# An antibody Fv against the chaperone NapD

The target was NapD from Alphaproteobacteria: MPATECPSRREILTGRLSDHPVVAEAHVSSLVVHVRPEQAASARVAMECMPGVEIHAAAAGKLIVTLETESDAEIVTRLNAISLLDGVMSAALVFHHVEADAGSAAGRA

The starting Fv was: VH: QVQLVQSGAEVKKPGSSVKVSCKASGYTFEDDAISWVRQAPGQGLEYLGIISPYVGMTNYNEKFKGRVTITADKSTSTAYMELSSLRSEDTAVYYCARAEVDFEELSVSLDVWGQGTMVTVSS VL: DVVMTQSPLSLPVTLGQPASISCRSSQSRVRSIVNSFLYWFQQRPGQSPRRLIYKASNRYSGVPDRFSGSGSGTDFTLKISRVEAEDVGVYYCMQSYKFPGTFGQGTKLEIK

Modelled complex:
Amino acid sequence: MPATECPSRREILTGRLSDHPVVAEAHVSSLVVHVRPEQAASARVAMECMPGVEIHAAAAGKLIVTLETESDAEIVTRLNAISLLDGVMSAALVFHHVEADAGSAAGRA
Amino acid sequence: QVQLVQSGAEVKKPGSSVKVSCKASGYTFEDDAISWVRQAPGQGLEYLGIISPYVGMTNYNEKFKGRVTITADKSTSTAYMELSSLRSEDTAVYYCARAEVDFEELSVSLDVWGQGTMVTVSS
Amino acid sequence: DVVMTQSPLSLPVTLGQPASISCRSSQSRVRSIVNSFLYWFQQRPGQSPRRLIYKASNRYSGVPDRFSGSGSGTDFTLKISRVEAEDVGVYYCMQSYKFPGTFGQGTKLEIK
């Protein structure tokens, strides 16, 4: 469980759109991911290198995974990438929630 | 009927290690994870780490990085937590708990707890 | 790590009166997300903790309906509508959205 160096990801995050616009939406998606036991460790490392992806639990070859994104399109992109990982047998979106004003939510009541 | 039975109390010197066992019964050991949580006297609960025996995956609280090791023996349905380089602030009751995963509710809960193992670290 | 802050830490209550315990998460932007992974536990004196509320507001089977949970995002509340003698103990909120799971400091409920 040491943090794996994600070689290209850090360079992308530090060198791109450093002046990112205010996020208008925050998307939180919950996935159930099925993995082969012998490839679970490598699949975990790969998922942990993906932006906004976090693994919360594992039981009986299934993982509860959440995905935080800025758009619907990013959900589809990440879900497809997870589904194509070696050792991932399936990835299913179970729940999706949108927060339309994440950058200023504290100002509303 | 689900039961977690832990090993007995231990008194340890600073700098040594302790290994606590947690024997599971009443369910298929590989179906759920085992978490370890501790509680210092008069204090709250603190999460140490978790093991999923089916996939062999562990995750540890960074606070204990390098000092905690969690293992499982599927043949005996027993989980183990070893804490090394003990200090006086490690004096606590150590609990194992079954981390029940509900894939319909998308939740993890610590639904069955062991009786606790008092570990006292003193010179 | 996500810090869970409970208030009050000590709660003396007269039998039959209501009690209210607050829990605040350090994750200010993700209040809706935290609901799915927010729990309350009860620890009676001398016992292991036991489950009480899951998903911020859902009672586990066997939990009396005088217990209720509410809140979202960063602010959560456990209420007991009429405190009974058996309710004495320490109450913890816990989040499991971000590893490691973290507990509030605990609120000790006592009968006056």
């Amino acid at each position: 469980m040491p943090a794996t160096e994600c070689p290209s990801r850090r360079e992308i995050l530090t060198g791109r759109l450093s002046d990112h616009p205010v996020v208008a939406e925050a998307h939180v998606s919950s996935l159930v991911v099925h993995v082969r036991p012998e490839q679970a460790a490598s699949a975990r490392v790969a998922m942990e290198c993906m932006p906004g992806v976090e693994i919360h639990a594992a039981a009986a070859g299934k993982l509860i995974v959440t995905l935080e994104t800025e758009s619907d399109a990013e959900i589809v992109t990440r879900l497809n990438a997870i589904s194509l990982l070696d050792g991932v047998m399936s990835a299913a979106l179970v729940f999706h929630h949108v927060e339309a004003d994440a950058g200023s939510a504290a100002g509303r009541a | 009927q689900v039961q977690l039975v832990q090993s007995g109390a231990e008194v340890k010197k600073p700098g040594s290690s302790v290994k606590v066992s947690c024997k599971a019964s009443g369910y298929t050991f590989e179906d759920d994870a085992i978490s370890w949580v501790r509680q210092a006297p008069g204090q709250g609960l603190e999460y140490l780490g978790i093991i999923s025996p089916y996939v062999g995956m562990t995750n540890y609280n960074e606070k204990f990085k390098g000092r905690v090791t969690i293992t499982a023996d599927k043949s005996t349905s027993t989980a183990y937590m070893e804490l090394s380089s003990l200090r006086s602030e490690d004096t606590a009751v150590y609990y194992c708990a079954r981390a029940e995963v509900d894939f319909e509710e998308l939740s993890v809960s610590l639904d069955v707890w062991g009786q606790g193992t008092m570990v006292t670290v003193s010179s | 790590d996500v810090v869970m802050t409970q208030s009050p830490l000590s709660l003396p209550v007269t039998l039959g009166q209501p009690a209210s315990i607050s829990c605040r998460s350090s994750q200010s932007r993700v209040r809706s997300i935290v609901n799915s992974f927010l729990y309350w536990f009860q620890q009676r004196p001398g016992q292991s903790p036991r489950r009480l509320i899951y998903k911020a507001s859902n009672r586990y089977s066997g939990v009396p309906d005088r217990f209720s949970g509410s809140g979202s995002g960063t602010d959560f509340t456990l209420k007991i509508s009429r405190v009974e003698a058996e309710d004495v103990g320490v109450y913890y909120c816990m989040q499991s959205y971000k590893f490691p799971g973290t507990f509030g400091q605990g609120t000790k409920l006592e009968i006056k």

The site lay mostly on NapD's β-strands, taking in the alanine-rich stretch from E54 to A59, the A60–G61 turn and part of a nearby helix. It mixed nonpolar side chains such as V28, V32 and I64 with the acidic E54, E68 and E99.

Antibody residues carry the prefix H: or L:, target residues carry none, and numbering is sequential along each chain. Every structure, and every verdict on whether a mutation strengthened, weakened or preserved binding, was computed rather than measured. Each variant was made from the best design so far, called the parent.

## CDR-L3 and CDR-H2, from E54 to the turn

L:K98D replaced a CDR-L3 lysine that formed a salt bridge with E54. The takeaway was that predicted binding deteriorated sharply. The variant could not be placed reliably on NapD, so its contacts are unknown, but the reversal probably turned an attraction into repulsion between carboxylates.

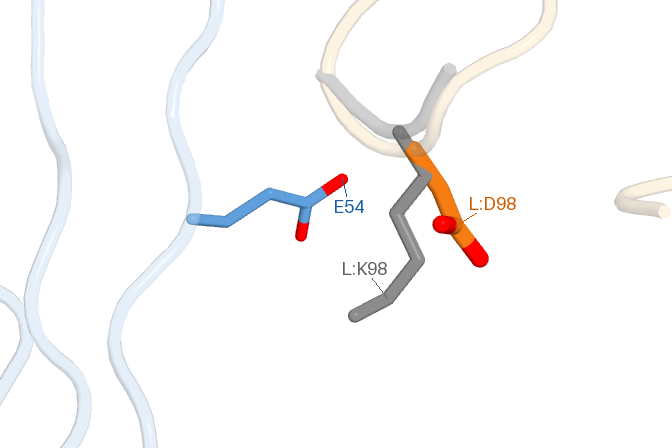
L:K98D laid onto the parent's pose near E54, with the old side chain gray, the new one orange and the target blue. These views use one predicted model apiece and draw its polar contacts as dashes; a bond that most other predictions lack is treated as absent in the text.

H:Y54I changed a CDR-H2 tyrosine that lay against P37, A60 and G61. Against the parent, this variant lost heavily on predicted affinity. No trustworthy model of the complex emerged. Proline and a glycine-containing turn offer a shallow surface suited to a flat ring, and I suspect the shorter, branched isoleucine could not cover it.

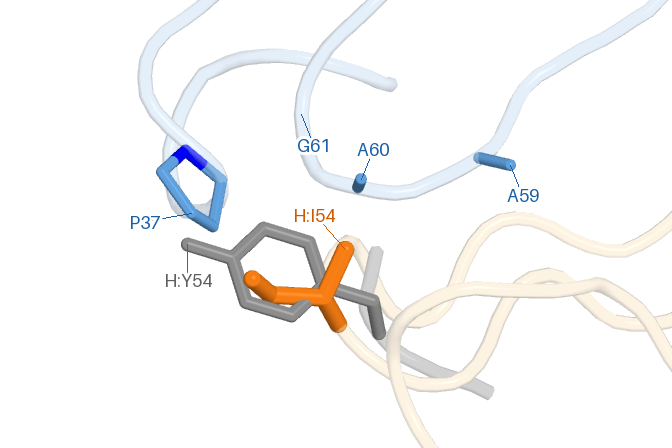
H:Y54I with target residues P37, A59, A60 and G61.

## The heavy-chain loops around A58 and I64

H:S107H enlarged a CDR-H3 serine that only grazed I64. I'd call it neutral for predicted binding, and the parent was kept. Histidine made the same marginal contact, so its ring apparently found nothing more to engage.

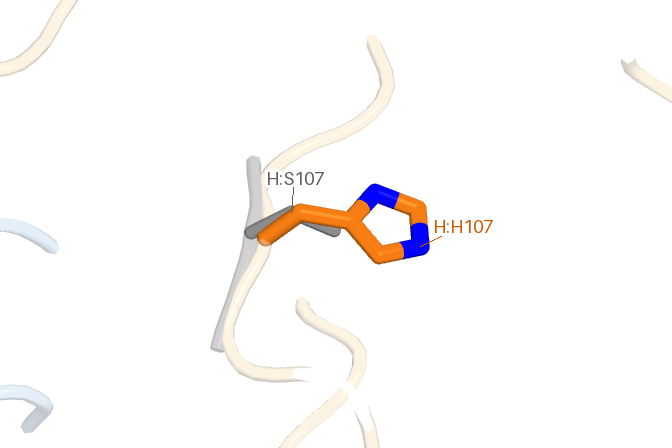
H:S107H, with no target residue near enough to draw.

H:S52I replaced a CDR-H2 serine that sat against A58 and hydrogen-bonded to its backbone. Under this mutation, modelled affinity went down. Isoleucine still touched A58, but the hydrogen bond was gone. Elsewhere, H:V101 traded A57 for A58, H:F103 left L63, and L:S96 gained a backbone hydrogen bond to H56. The likeliest cost was covering a polar backbone group while removing its partner.

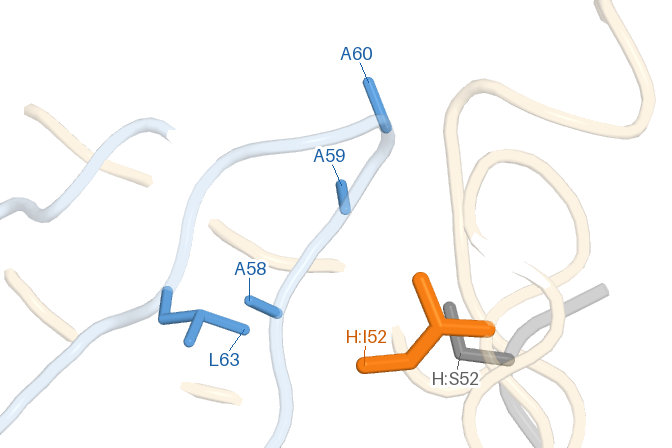
H:S52I with target residues A58, A59, A60 and L63.

H:S107E put an acid in place of the serine at the edge of I64. As a result, predicted affinity was neither gained nor lost, and serine stayed. Glutamate also just brushed I64. With serine, histidine and glutamate behaving alike, this position seemed to contribute little.

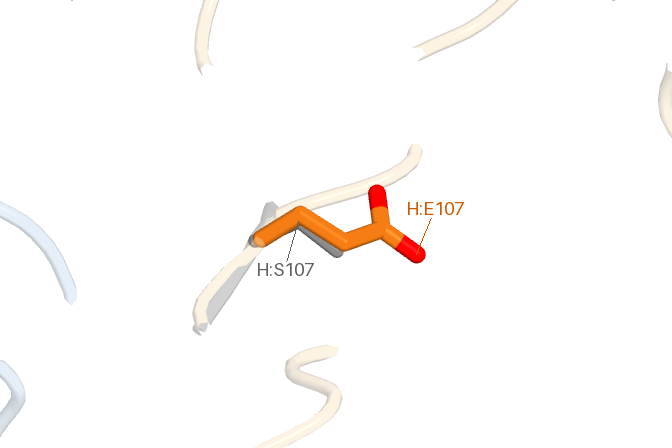
H:S107E, with no target residue within drawing range.

H:F103L altered a CDR-H3 phenylalanine nestled among V32, A59, K62, L63 and I64. Here the takeaway was that computed binding improved, and the variant became the parent. Leucine kept those neighbours except L63. H:E30 gained a backbone-to-backbone hydrogen bond with A60, H:V101 reached A58, and L:R31 gained a backbone hydrogen bond to E99, although L:Y97 lost its hold on H56. A smaller hydrophobe may have let the surrounding loops settle more comfortably.

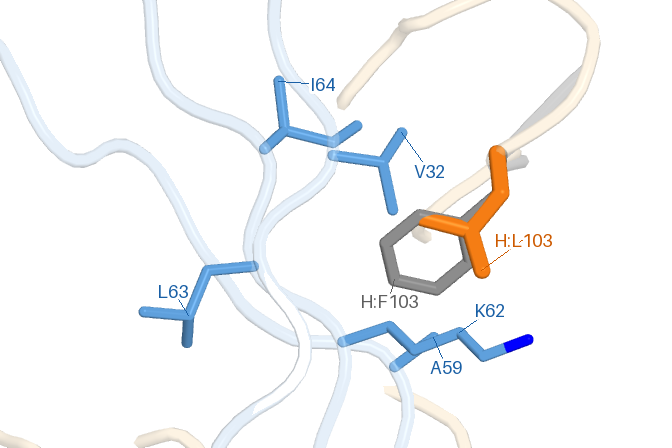
H:F103L among target residues V32, A59, K62, L63 and I64.

H:Y54W enlarged the ring resting on P37, A60 and G61. Against the new parent, it lost by a wide margin on predicted affinity. Tryptophan kept P37 and G61, gave up A60, and reached V35, A58 and A59, while L:S32 picked up H97. However, H:V101 lost A57 and A58, and H:L103 lost A59. My reading is that the indole made its contacts at the expense of CDR-H3. Taken with the isoleucine result, this suggested a need for both tyrosine's shape and its size.

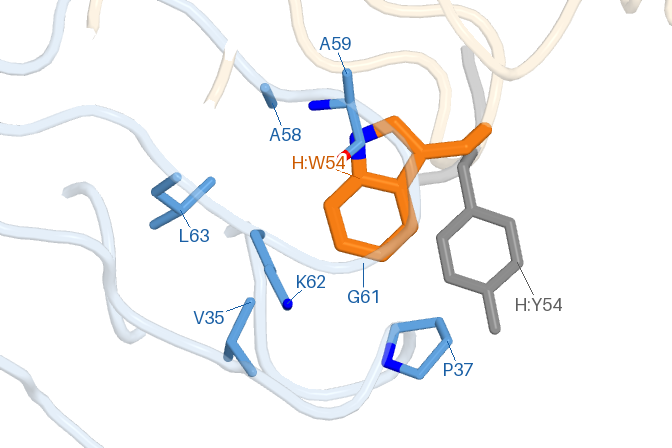
H:Y54W with target residues including V35, P37, A58, A59 and G61.

H:D102M exchanged a CDR-H3 aspartate that scarcely reached I64. I'd call this one neutral for modelled binding, and it was not carried forward. Methionine remained just as peripheral, which probably explains why neither removing the charge nor adding nonpolar surface mattered.

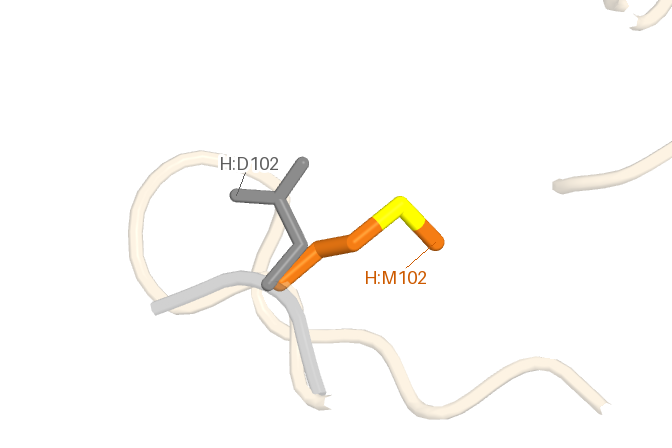
H:D102M, with no target residue close enough to show.

## CDR-L1 on the face of the sheet

L:I33N replaced an isoleucine that leaned on V28 and F95 in the parent. Under this mutation, expected affinity fell steeply. The variant had no dependable pose to inspect. Asparagine is similar in size but polar, and burying its amide against valine and phenylalanine would presumably cost hydration with little return.

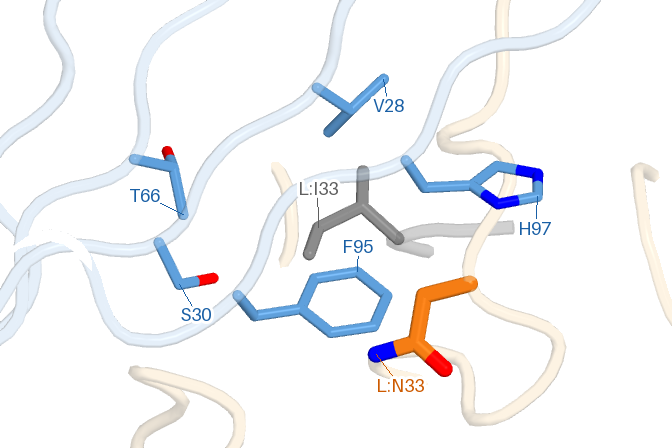
L:I33N laid onto the parent's pose, with target residues V28, S30, T66, F95 and H97.

L:F37Q changed a phenylalanine lying against H56 and T66. The result was a large loss of predicted affinity. Again the binding geometry was too uncertain to read. A flexible, polar glutamine was probably a poor substitute for a rigid ring, which may also have supported the neighbouring antibody loops.

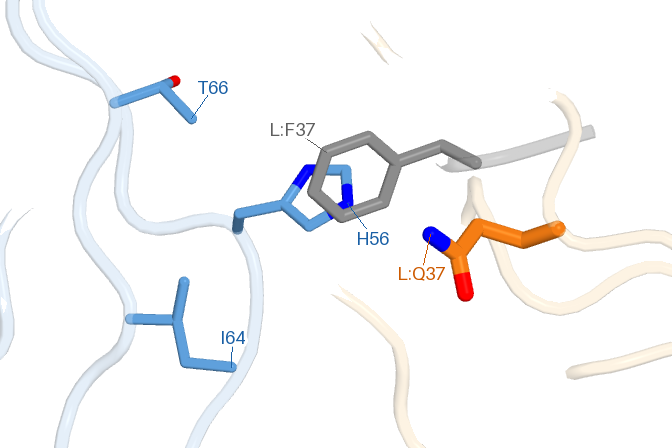
L:F37Q with target residues H56, I64 and T66.

## CDR-H3 and CDR-H1 along A57 to A60

H:V101T swapped a methyl for a hydroxyl on a valine touching A57, A58, A59 and I64. The takeaway was that computed binding deteriorated. Threonine retained only A59 and I64, and H:S52 lost both its packing and its hydrogen bond at A58. A new backbone-to-backbone bond between H:D31 and A60 did not make up the difference. Since the shape hardly changed, I'd blame polarity in a nonpolar patch.

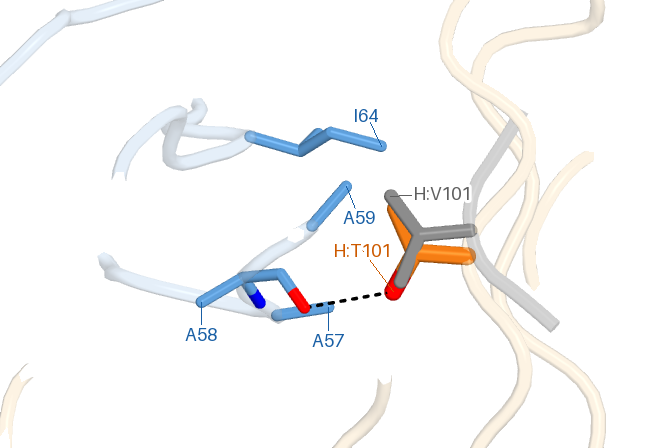
H:V101T with target residues A57, A58, A59 and I64.

H:E30T replaced a CDR-H1 glutamate whose backbone hydrogen-bonded to that of A60. Against the parent, the variant won on predicted affinity and was carried forward. Threonine made the same bond, so the contacts did not explain the gain. Removing a negative charge near an acidic target is one possibility.

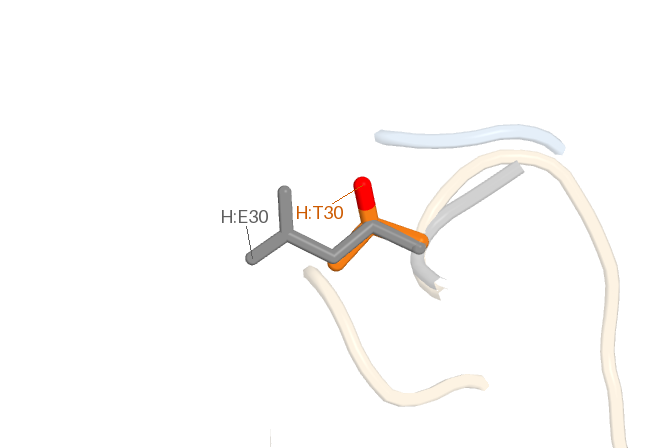
H:E30T, with no target residue near enough to appear.

## The light chain beside E68 and E54

L:V30L lengthened a CDR-L1 valine in contact with V28 and E68. I'd call it a loser for predicted binding. Yet leucine kept both neighbours and added A26 and a backbone hydrogen bond to E99. Those contacts do not account for the loss, though fitting the longer side chain may have strained the loop.

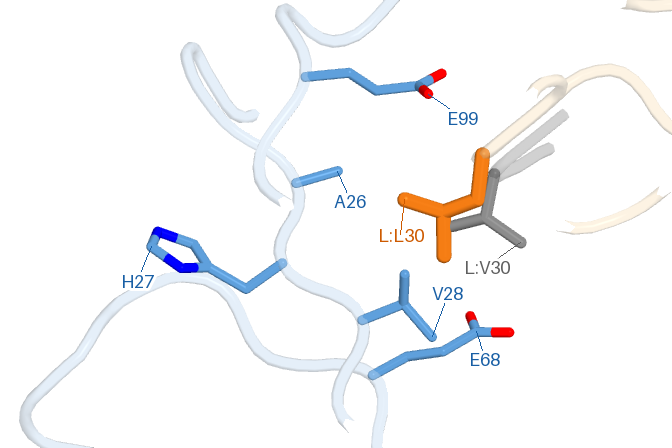
L:V30L with target residues A26, H27, V28, E68 and E99.

L:F99N replaced a CDR-L3 phenylalanine that engaged NapD through a backbone hydrogen bond to E54. Under this mutation, modelled affinity went up, and the variant became the parent. Asparagine preserved the bond, and H:N59 gained a hydrogen bond to the backbone of I55. Removing a ring that did no packing against the target may have given the adjacent heavy-chain loop room to engage.

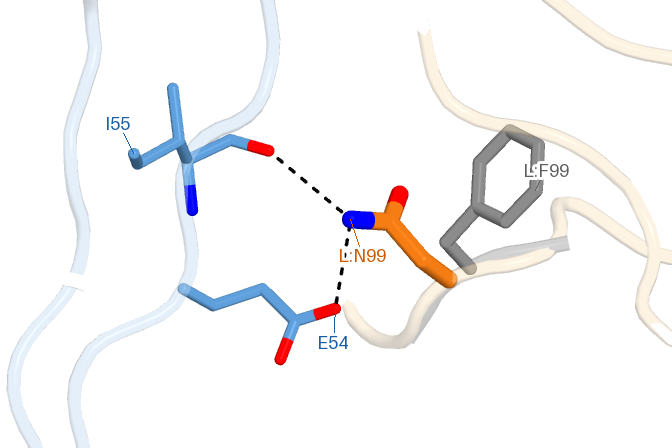
L:F99N with target residues E54 and I55.

## The whole interface

The best design carried H:E30T/H:F103L/L:F99N and was predicted to bind far better than the start, with a confidently modelled interface.

Its sequence was: VH: QVQLVQSGAEVKKPGSSVKVSCKASGYTFTDDAISWVRQAPGQGLEYLGIISPYVGMTNYNEKFKGRVTITADKSTSTAYMELSSLRSEDTAVYYCARAEVDLEELSVSLDVWGQGTMVTVSS VL: DVVMTQSPLSLPVTLGQPASISCRSSQSRVRSIVNSFLYWFQQRPGQSPRRLIYKASNRYSGVPDRFSGSGSGTDFTLKISRVEAEDVGVYYCMQSYKNPGTFGQGTKLEIK

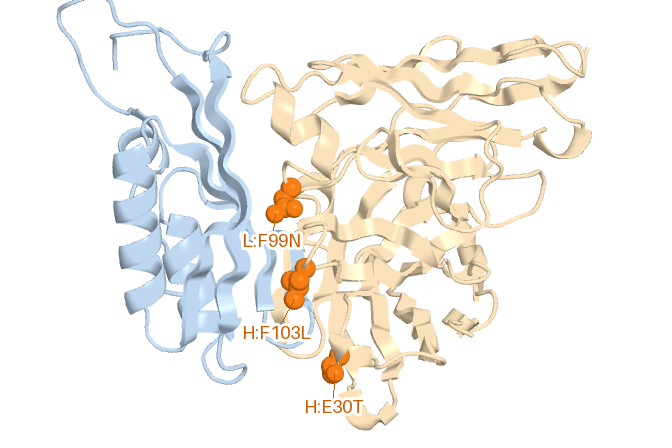
The final complex, with NapD pale blue, the Fv pale orange and the side chains of H:E30T/H:F103L/L:F99N as orange spheres.

On the heavy chain, the predictions favored close-fitting side chains around A57 to G61 and I64: tyrosine at H:54, a hydrogen-bonding serine at H:52, nonpolar valine at H:101, and leucine over phenylalanine at H:103. Threonine was preferred to glutamate at H:30, while H:102 and H:107 tolerated the substitutions tried.

On the light chain, they favored isoleucine at L:33 against V28, an aromatic ring at L:37 against H56 and T66, compact valine at L:30, and asparagine over phenylalanine at L:99. They also favored a positive charge at L:98, whose lysine paired with E54 at the start and E68 in the final model.

By these predictions, a binder should avoid an acid facing those glutamates, polar replacements at the nonpolar contacts, and extra bulk at H:52, H:54 or L:30, even where a larger side chain touches more of NapD.